A binder for this thioredoxin family protein had to satisfy several kinds of chemistry at once. The site offered an exposed strand edge whose backbone needed hydrogen-bond partners, a hydrophobic patch beside it, and a largely acidic rim interrupted by arginines.

The target sequence: MLIDFGADWCLDCRVLTELTQDPAVSAQLAEGFEVVSVDVGEFDRNLEVAQDLGVDLNTSGIPALVVLSPAGKVRVATNDGAFSSARSMTAPEVSAFLTKWAPAAE

The starting design, a 93-residue minibinder: GNPPSEKEKNSSRERIDIRRGKNSLSVILRLGGRVVIAVTVKSKDGDYDIDAMKRALREKAKQHKSPRVKAMVRAAIKLIEILAERWKERANQ

Predicted starting complex, target first:
Amino acid sequence: MLIDFGADWCLDCRVLTELTQDPAVSAQLAEGFEVVSVDVGEFDRNLEVAQDLGVDLNTSGIPALVVLSPAGKVRVATNDGAFSSARSMTAPEVSAFLTKWAPAAE
Amino acid sequence: GNPPSEKEKNSSRERIDIRRGKNSLSVILRLGGRVVIAVTVKSKDGDYDIDAMKRALREKAKQHKSPRVKAMVRAAIKLIEILAERWKERANQ
């Protein structure tokens, strides 16, 4: 499962959404991930959900991504803020992340 | 039929909002900022009836015609299952 913490007002969240529409990225998501987008509002919603999954949104910023195994174990949480500057990212970079964390390796 | 509005086509971002209350658990699914499904189940002191939540979400999904909303419900159910296990583990500590 891939969990995306974000909000509609967030520019980097919207850029990440556009990057996921790249044909290769879109195919990887459709084939290997159950995608869930969780609303953080104005950093006033679902912060407890992020904490439960090992993400500190104040440190990571948004968008923040968590990859869970089928059993619900956290494989990665982007606490280093890897996606908070999505406007500087490319579709191949997003694809590389999905390749690294694809659930087929589990 | 009637095509969806331009706003719905261009701004239809799926988002899930999970609210844990002392006496309730709510799951709210939004599409383009609009609530498309909302389910609340009663709880006692944070002991949520997860099976009731899942049943209600599935029932709401059956009533919806949109494959996209049905997919949102399936994803929400999986997330709720994962979170419920984590909440249960914390309650036992």

Every structure described here, and every gain, loss or tie, was computed rather than measured.

In the starting model, the binder's first strand paired through Ile16 with the backbone of target Ser37 and Asp39. Its third helix covered target Met1, Val49, Leu53 and Leu68, while its arginines met target Asp4, Asp8, Glu48 and Asp52. This design served as the current lead until another surpassed it.

The first design put arginine in place of Ser12, a binder loop residue with no lasting hold on the target. With this edit, predicted binding stayed about the same, and serine was retained. The arginine found no regular partner either, which probably explained the tie.

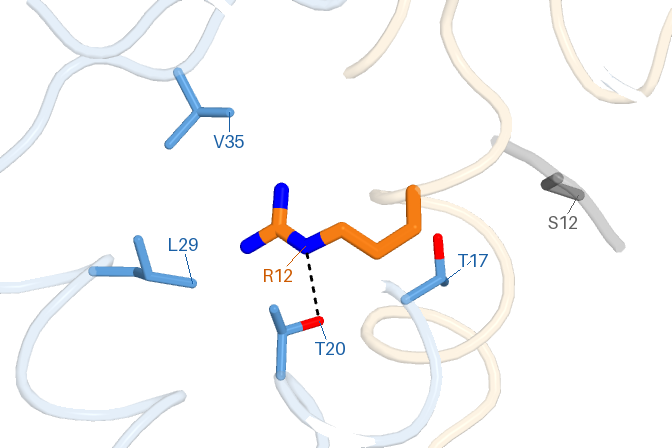
Arginine in place of Ser12, with the old binder laid onto the new pose: old side chain gray, new one orange, and target Thr17, Thr20, Leu29 and Val35 blue. The close-ups each come from a single predicted structure, whose polar contacts are dashed; the discussion ignores those that don't recur across predictions.

Next came arginine in place of Lys78, which lay on the third helix against target Met1 and formed a salt bridge with target Glu34. The variant was expected to bind about as well as the current lead and was set aside. Arginine still touched Met1 but traded the salt bridge for a hydrogen bond to the backbone of target Pro70, apparently an even exchange.

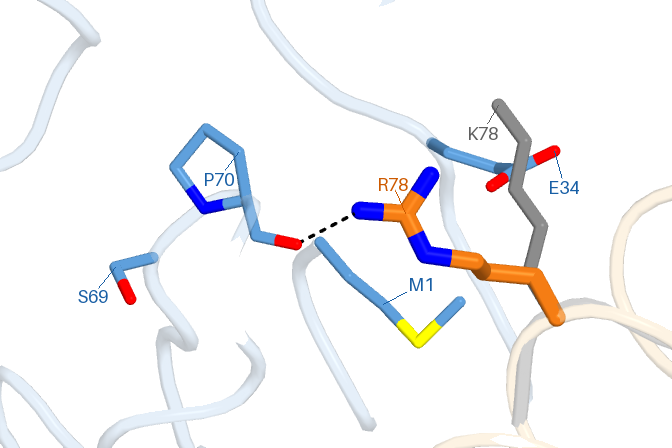
Arginine in place of Lys78, with target Met1, Glu34, Ser69 and Pro70.

Lysine in place of Arg19 altered a first-strand residue that sat near the like charge of target Arg45. It made no real difference to modelled complex formation, so arginine stayed. Lysine stood clear of the target, but binder Leu79 and Ile82 slipped off target Met1, perhaps cancelling any electrostatic relief.

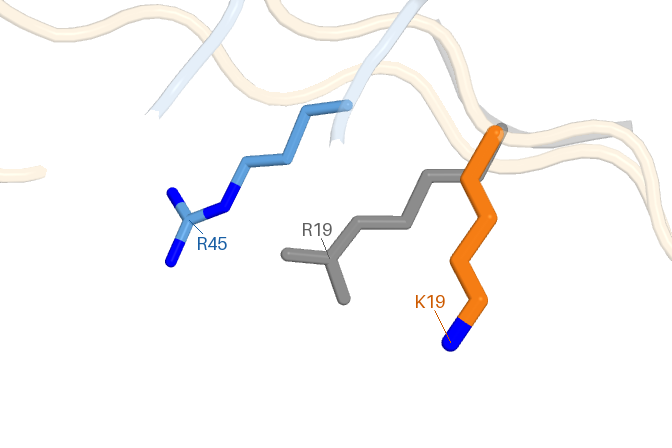
Lysine in place of Arg19, with target Arg45.

Glycine in place of Ala75 removed a methyl group where the third helix rested on target Glu34. This seemed to help predicted binding, and the design became the current lead. The glycine backbone now hydrogen-bonded to Glu34. Glycine usually costs a helix some stability, but here it may have allowed a closer approach that repaid the cost.

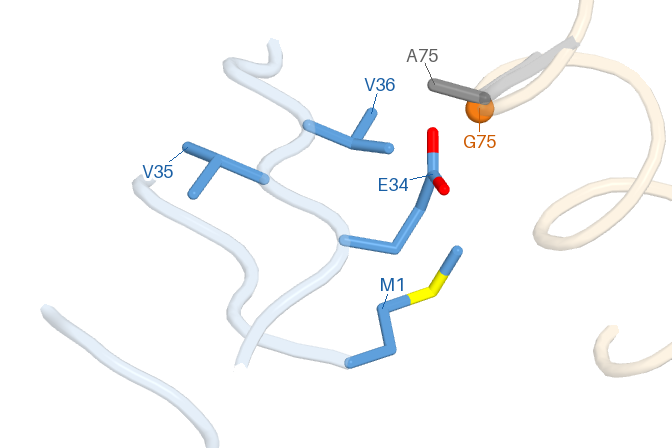
Glycine in place of Ala75, with target Met1, Glu34, Val35 and Val36.

A turn earlier in that helix, glutamine went in place of Ala71, which only grazed target Glu34. Once it was introduced, computed binding remained much as before, and the edit was dropped. The longer side chain also merely grazed Glu34, so its reach apparently bought nothing.

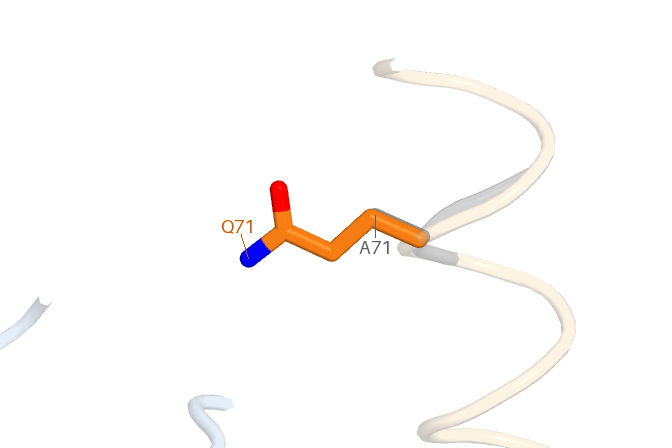
Glutamine in place of Ala71, with no target residue near enough to draw.

Threonine in place of Val35 changed a residue on the binder's third strand that had no stable target contact. The variant was predicted to match the current lead, which stood. Threonine, similar in shape but more polar, likewise stayed out of the interface.

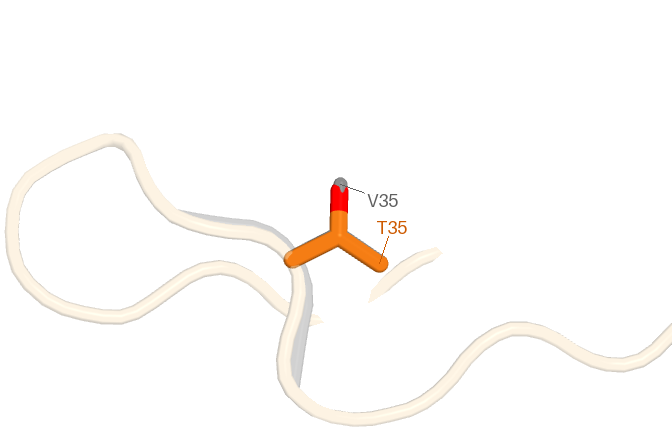
Threonine in place of binder Val35, with no target residue within drawing range.

One design combined tyrosine in place of Leu79, arginine in place of Leu83 and proline in place of Arg86, all on the third helix. Leu79 had skimmed the hydrophobic patch, Leu83 had sat against target Val49 and Leu53, and Arg86 had hydrogen-bonded to the backbone of target Asp52 and Gly72. The consequence was a loss in predicted binding, and the edits were discarded.

Tyr79 met target Met1 and Ile3, and Arg83 took over the backbone hydrogen bonds while leaving Val49. Pro86 held nothing, and the salt bridges from binder Asp17 and Arg90 disappeared. Proline may have disturbed the helix, or the patch may have tolerated a charge poorly, but the design could not separate these causes.

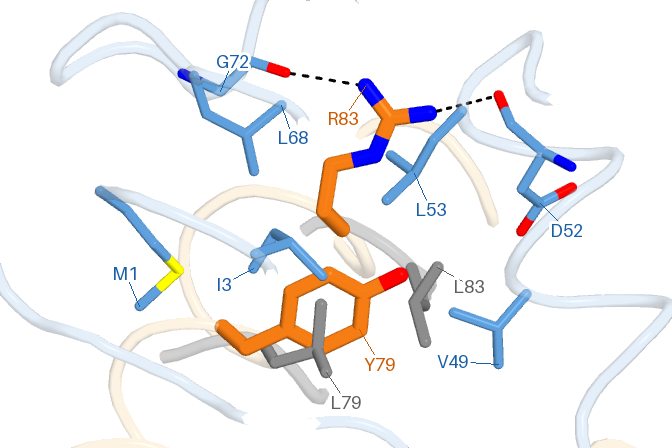
Tyrosine in place of Leu79 and arginine in place of Leu83, with target Met1, Ile3, Val49, Asp52, Leu53, Leu68 and Gly72.

Alanine in place of Ile77 trimmed a third-helix residue that did not engage the target. In the model this appeared to help binding, and the design, carrying Gly75 and Ala77, became the current lead. Alanine made no contact itself. Elsewhere, binder Ser11, Arg15 and Met72 gained contacts with target Arg14, Asp4 and Val36, respectively, while some polar contacts lapsed. The binder may have repacked internally and shifted on the target, though the contacts gave no direct explanation.

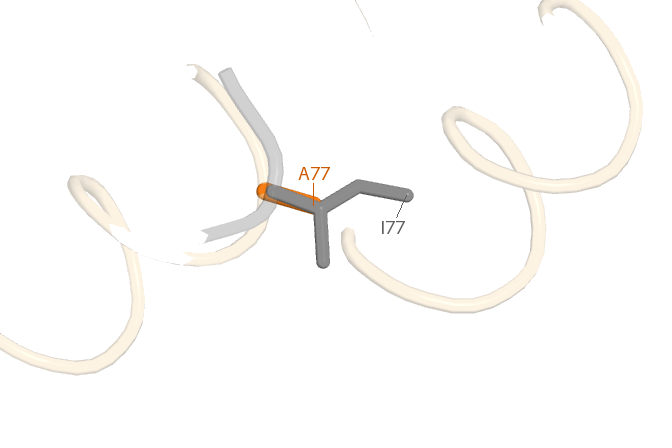
Alanine in place of Ile77, with no target residue close enough to show.

Arginine in place of Glu59 reversed a charge on the second helix, outside the interface. Predicted complex formation was essentially unaffected, and glutamate stayed. The arginine reached no partner, suggesting that extra positive charge alone did little for this acidic site.

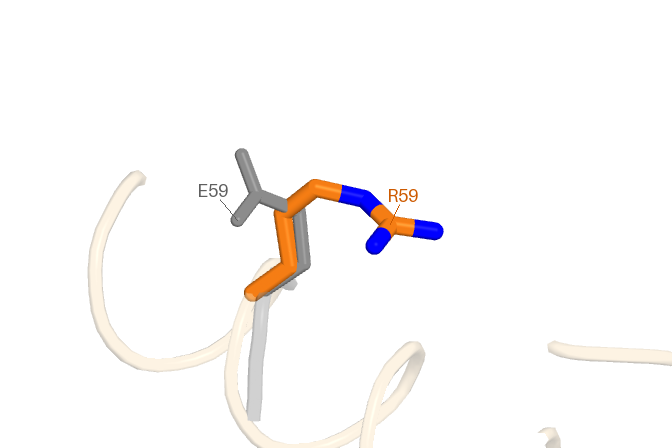
Arginine in place of Glu59, with no target residue near enough to draw.

Tyrosine in place of Arg15 changed a first-strand residue that bridged to target Asp4 and Asp8 and lay across target Gly6, Ala7, Ser37 and Asp39. The edit looked neutral for computed binding and was not adopted. The ring covered the same surface, extended to target Val38 and hydrogen-bonded to the Ala7 backbone, which plausibly made up for the lost salt bridges.

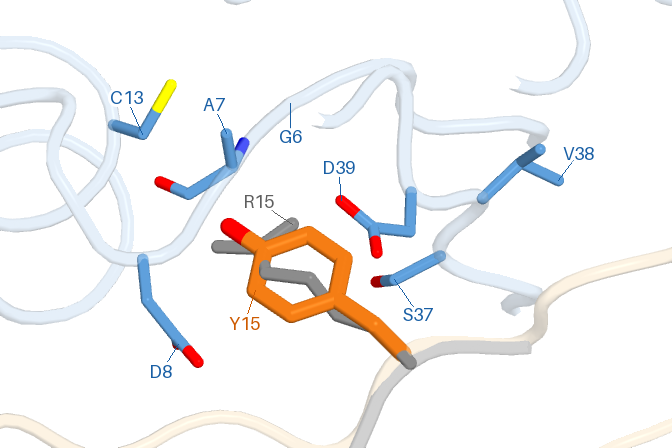
Tyrosine in place of Arg15, with target Gly6, Ala7, Asp8, Ser37, Val38 and Asp39.

Proline in place of Arg13, valine in place of Ile16 and lysine in place of Arg90 arrived together. In the loop, Arg13 had engaged target Asp4 and Ser37; the Ile16 side chain had touched target Val36 and Val38; and Arg90 had paired with target Asp52. With these edits, predicted binding weakened, and the current lead stood.

Pro13 leaned on target Asp8 but lost the arginine's polar contacts. Val16 preserved the strand pairing without reaching Val38, and Lys90 kept its salt bridge. Losing Arg13 was a reasonable suspect, although it was not tested alone.

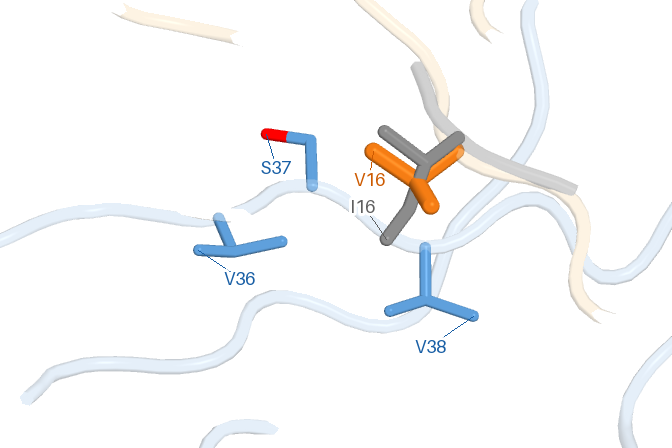
Valine in place of Ile16, with target Val36, Ser37 and Val38.

Phenylalanine in place of Leu79 enlarged a helix residue that now rested on target Ile3. The variant was expected to bind about as avidly as the current lead, so leucine remained. The ring spread over target Met1, Ile3, Val36, Val49, Leu53 and Leu68, but binder Arg20, Leu83 and Arg86 all gave up contacts. Filling the patch seemingly came at the expense of other residues.

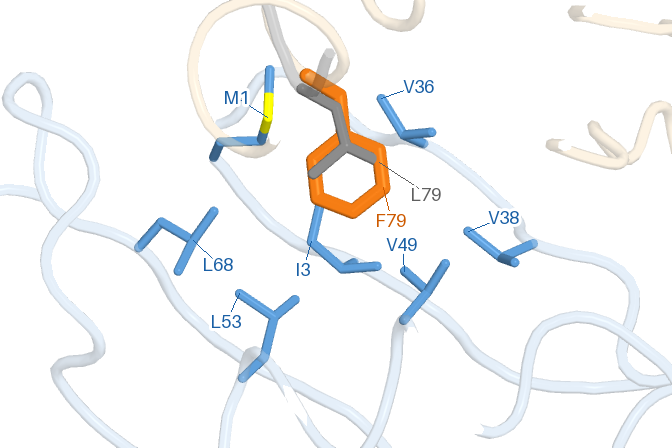
Phenylalanine in place of Leu79, with target Met1, Ile3, Val36, Val49, Leu53 and Leu68.

Glutamine in place of Ala71 then recurred on the Ala77 background, where Ala71 had no persistent target contact. It brought no appreciable change in modelled binding and was left behind. As before, glutamine only brushed target Glu34, probably too lightly to matter.

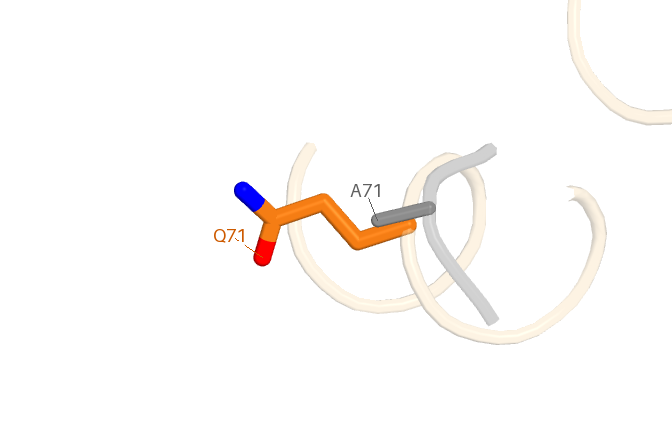
Glutamine in place of Ala71, with no target residue within drawing range.

Tyrosine in place of Met72 put a ring where the third helix pressed against target Val36 and Ser37. This seemed to hurt predicted binding, and methionine was retained. Tyrosine kept Val36 and hydrogen-bonded to the Ser37 backbone, while binder Ser11 lost target Arg14. The rigid ring may have shifted the binder unfavorably, but the contacts alone did not account for the loss.

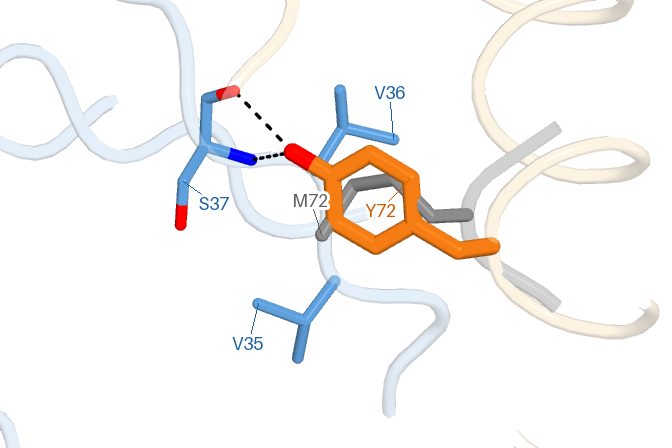
Tyrosine in place of Met72, with target Val35, Val36 and Ser37.

Histidine in place of Arg74 changed a third-helix residue at the fringe of target Glu34. With histidine introduced, computed binding held about level, and the current lead was unchanged. Histidine scarcely reached Glu34 either, so the charge here had probably contributed little.

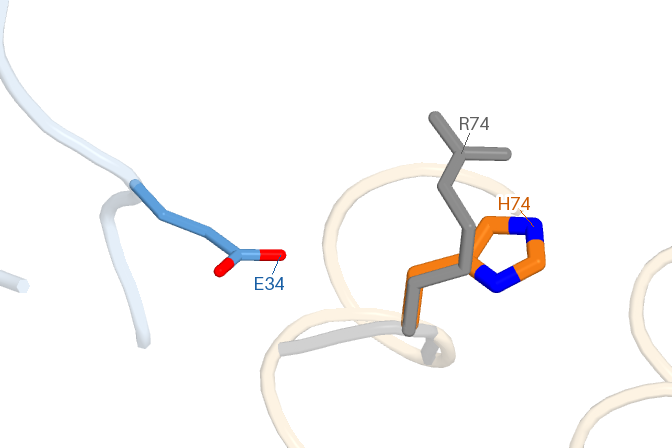
Histidine in place of Arg74, with target Glu34.

Another design joined arginine in place of Ser12, tyrosine in place of Arg15 and glutamine in place of Met72. Ser12 had been grazing target Asp8, Arg15 bridging to target Asp4 and Asp8, and Met72 resting on target Val36 and Ser37. The variant was predicted to bind more avidly and became the current lead, with all three edits carried forward.

Arg12 formed a salt bridge with Asp8, despite the nearby target Arg14. Tyr15 covered target Gly6, Ala7 and Ser37 through Asp39. Gln72 touched Val36 and hydrogen-bonded to the Ser37 backbone, as tyrosine had, but with a slimmer, more flexible side chain. The edits at 12 and 15 had each been neutral alone on earlier leads, so Arg12 may have taken over the acid that Arg15 vacated. Glutamine was never tested alone, however, and the credit could not be divided.

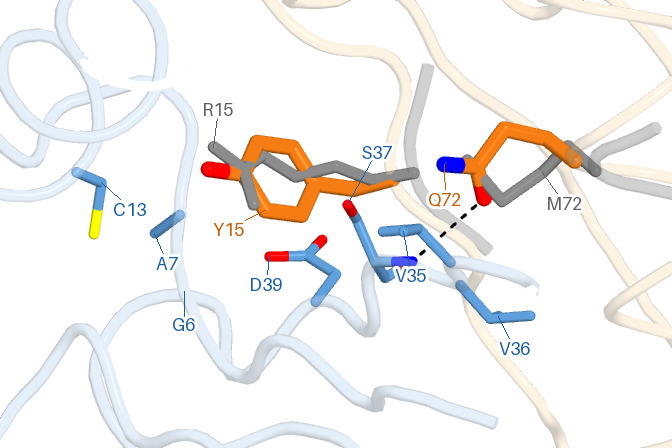
Tyrosine in place of Arg15 and glutamine in place of Met72, with target Gly6, Ala7, Val36, Ser37 and Asp39.

Phenylalanine in place of Asn10, aspartate in place of Glu14 and methionine in place of Tyr15 followed. The backbone of Asn10, in the first helix, had hydrogen-bonded to target Gln21, Glu14 had skimmed target Ser37, and Tyr15 had covered the target strand. The effect on modelled complex formation was a loss, and none was kept.

Phe10 met target Leu11 and Arg14, Asp14 remained marginal, and Met15 missed target Ser37 and Val38. The bridge from binder Arg12 to target Asp8 also broke. Thinner packing and a displaced loop could both have contributed.

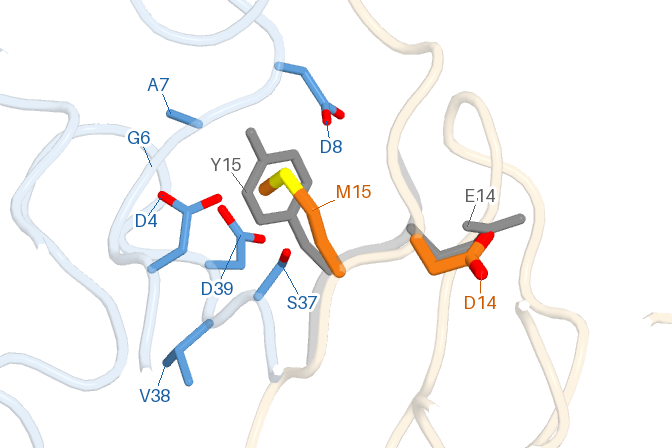
Methionine in place of Tyr15 and aspartate in place of Glu14, with target Gly6, Ala7, Asp8, Ser37, Val38 and Asp39.

Glutamine in place of Arg13, glutamine in place of Tyr15 and leucine in place of Ile82 were also combined. Arg13 had held target Asp4, Thr17 and Ser37, Tyr15 had spanned the adjacent surface, and Ile82 had touched target Leu68 and Gly72. This appeared to hurt predicted binding severely, and the current lead stood.

Gln13 lost hold of the target, Gln15 kept only target Asp39, and Leu82 kept only Gly72. Binder Arg12 again parted from target Asp8. Weakening neighboring anchors together probably explained the size of the drop, though no single edit could be blamed.

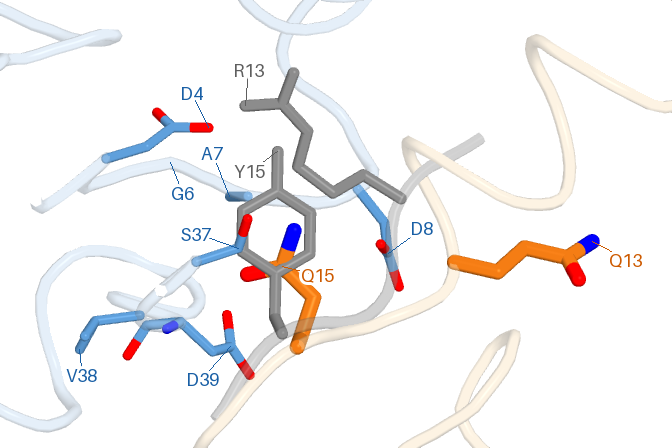
Glutamine in place of both Tyr15 and Arg13, with target Asp4, Gly6, Ala7, Asp8, Ser37 and Asp39.

The best design overall therefore carried Arg12, Tyr15, Gln72, Gly75 and Ala77. It was predicted to bind far better than the starting design, with a confidently modelled interface.

Its sequence: GNPPSEKEKNSRREYIDIRRGKNSLSVILRLGGRVVIAVTVKSKDGDYDIDAMKRALREKAKQHKSPRVKAQVRGAAKLIEILAERWKERANQ

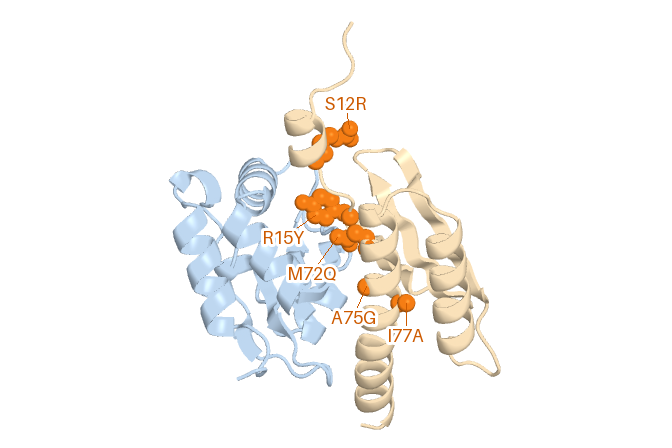
The whole final complex, with the target pale blue, the binder pale orange and the side chains that differ from the start as orange spheres.

Taken together, the predictions favored a binder that paired its backbone with target Ser37 and Asp39 through position 16 and anchored the adjoining loop. That meant arginine at 13 for target Asp4, arginine at 12 or 15 for target Asp8, and a large side chain at 15, tyrosine or arginine, across target Gly6, Ala7 and the strand edge. Along the third helix they favored glycine at 75 against target Glu34, alanine at 77, and flexible methionine or glutamine over tyrosine at 72. Hydrophobic residues at 79, 82 and 83 covered the patch, with binder Arg20, Arg86, Trp87 and Arg90 engaging the rim at target Glu48 and Asp52.

They disfavored designs that removed Arg13, shrank residue 15, or put proline into the helix alongside a charge at 83, although those lessons all came from combined edits. Changes at the fringe, positive charge without a partner, and extra packing that displaced other contacts brought no predicted gain.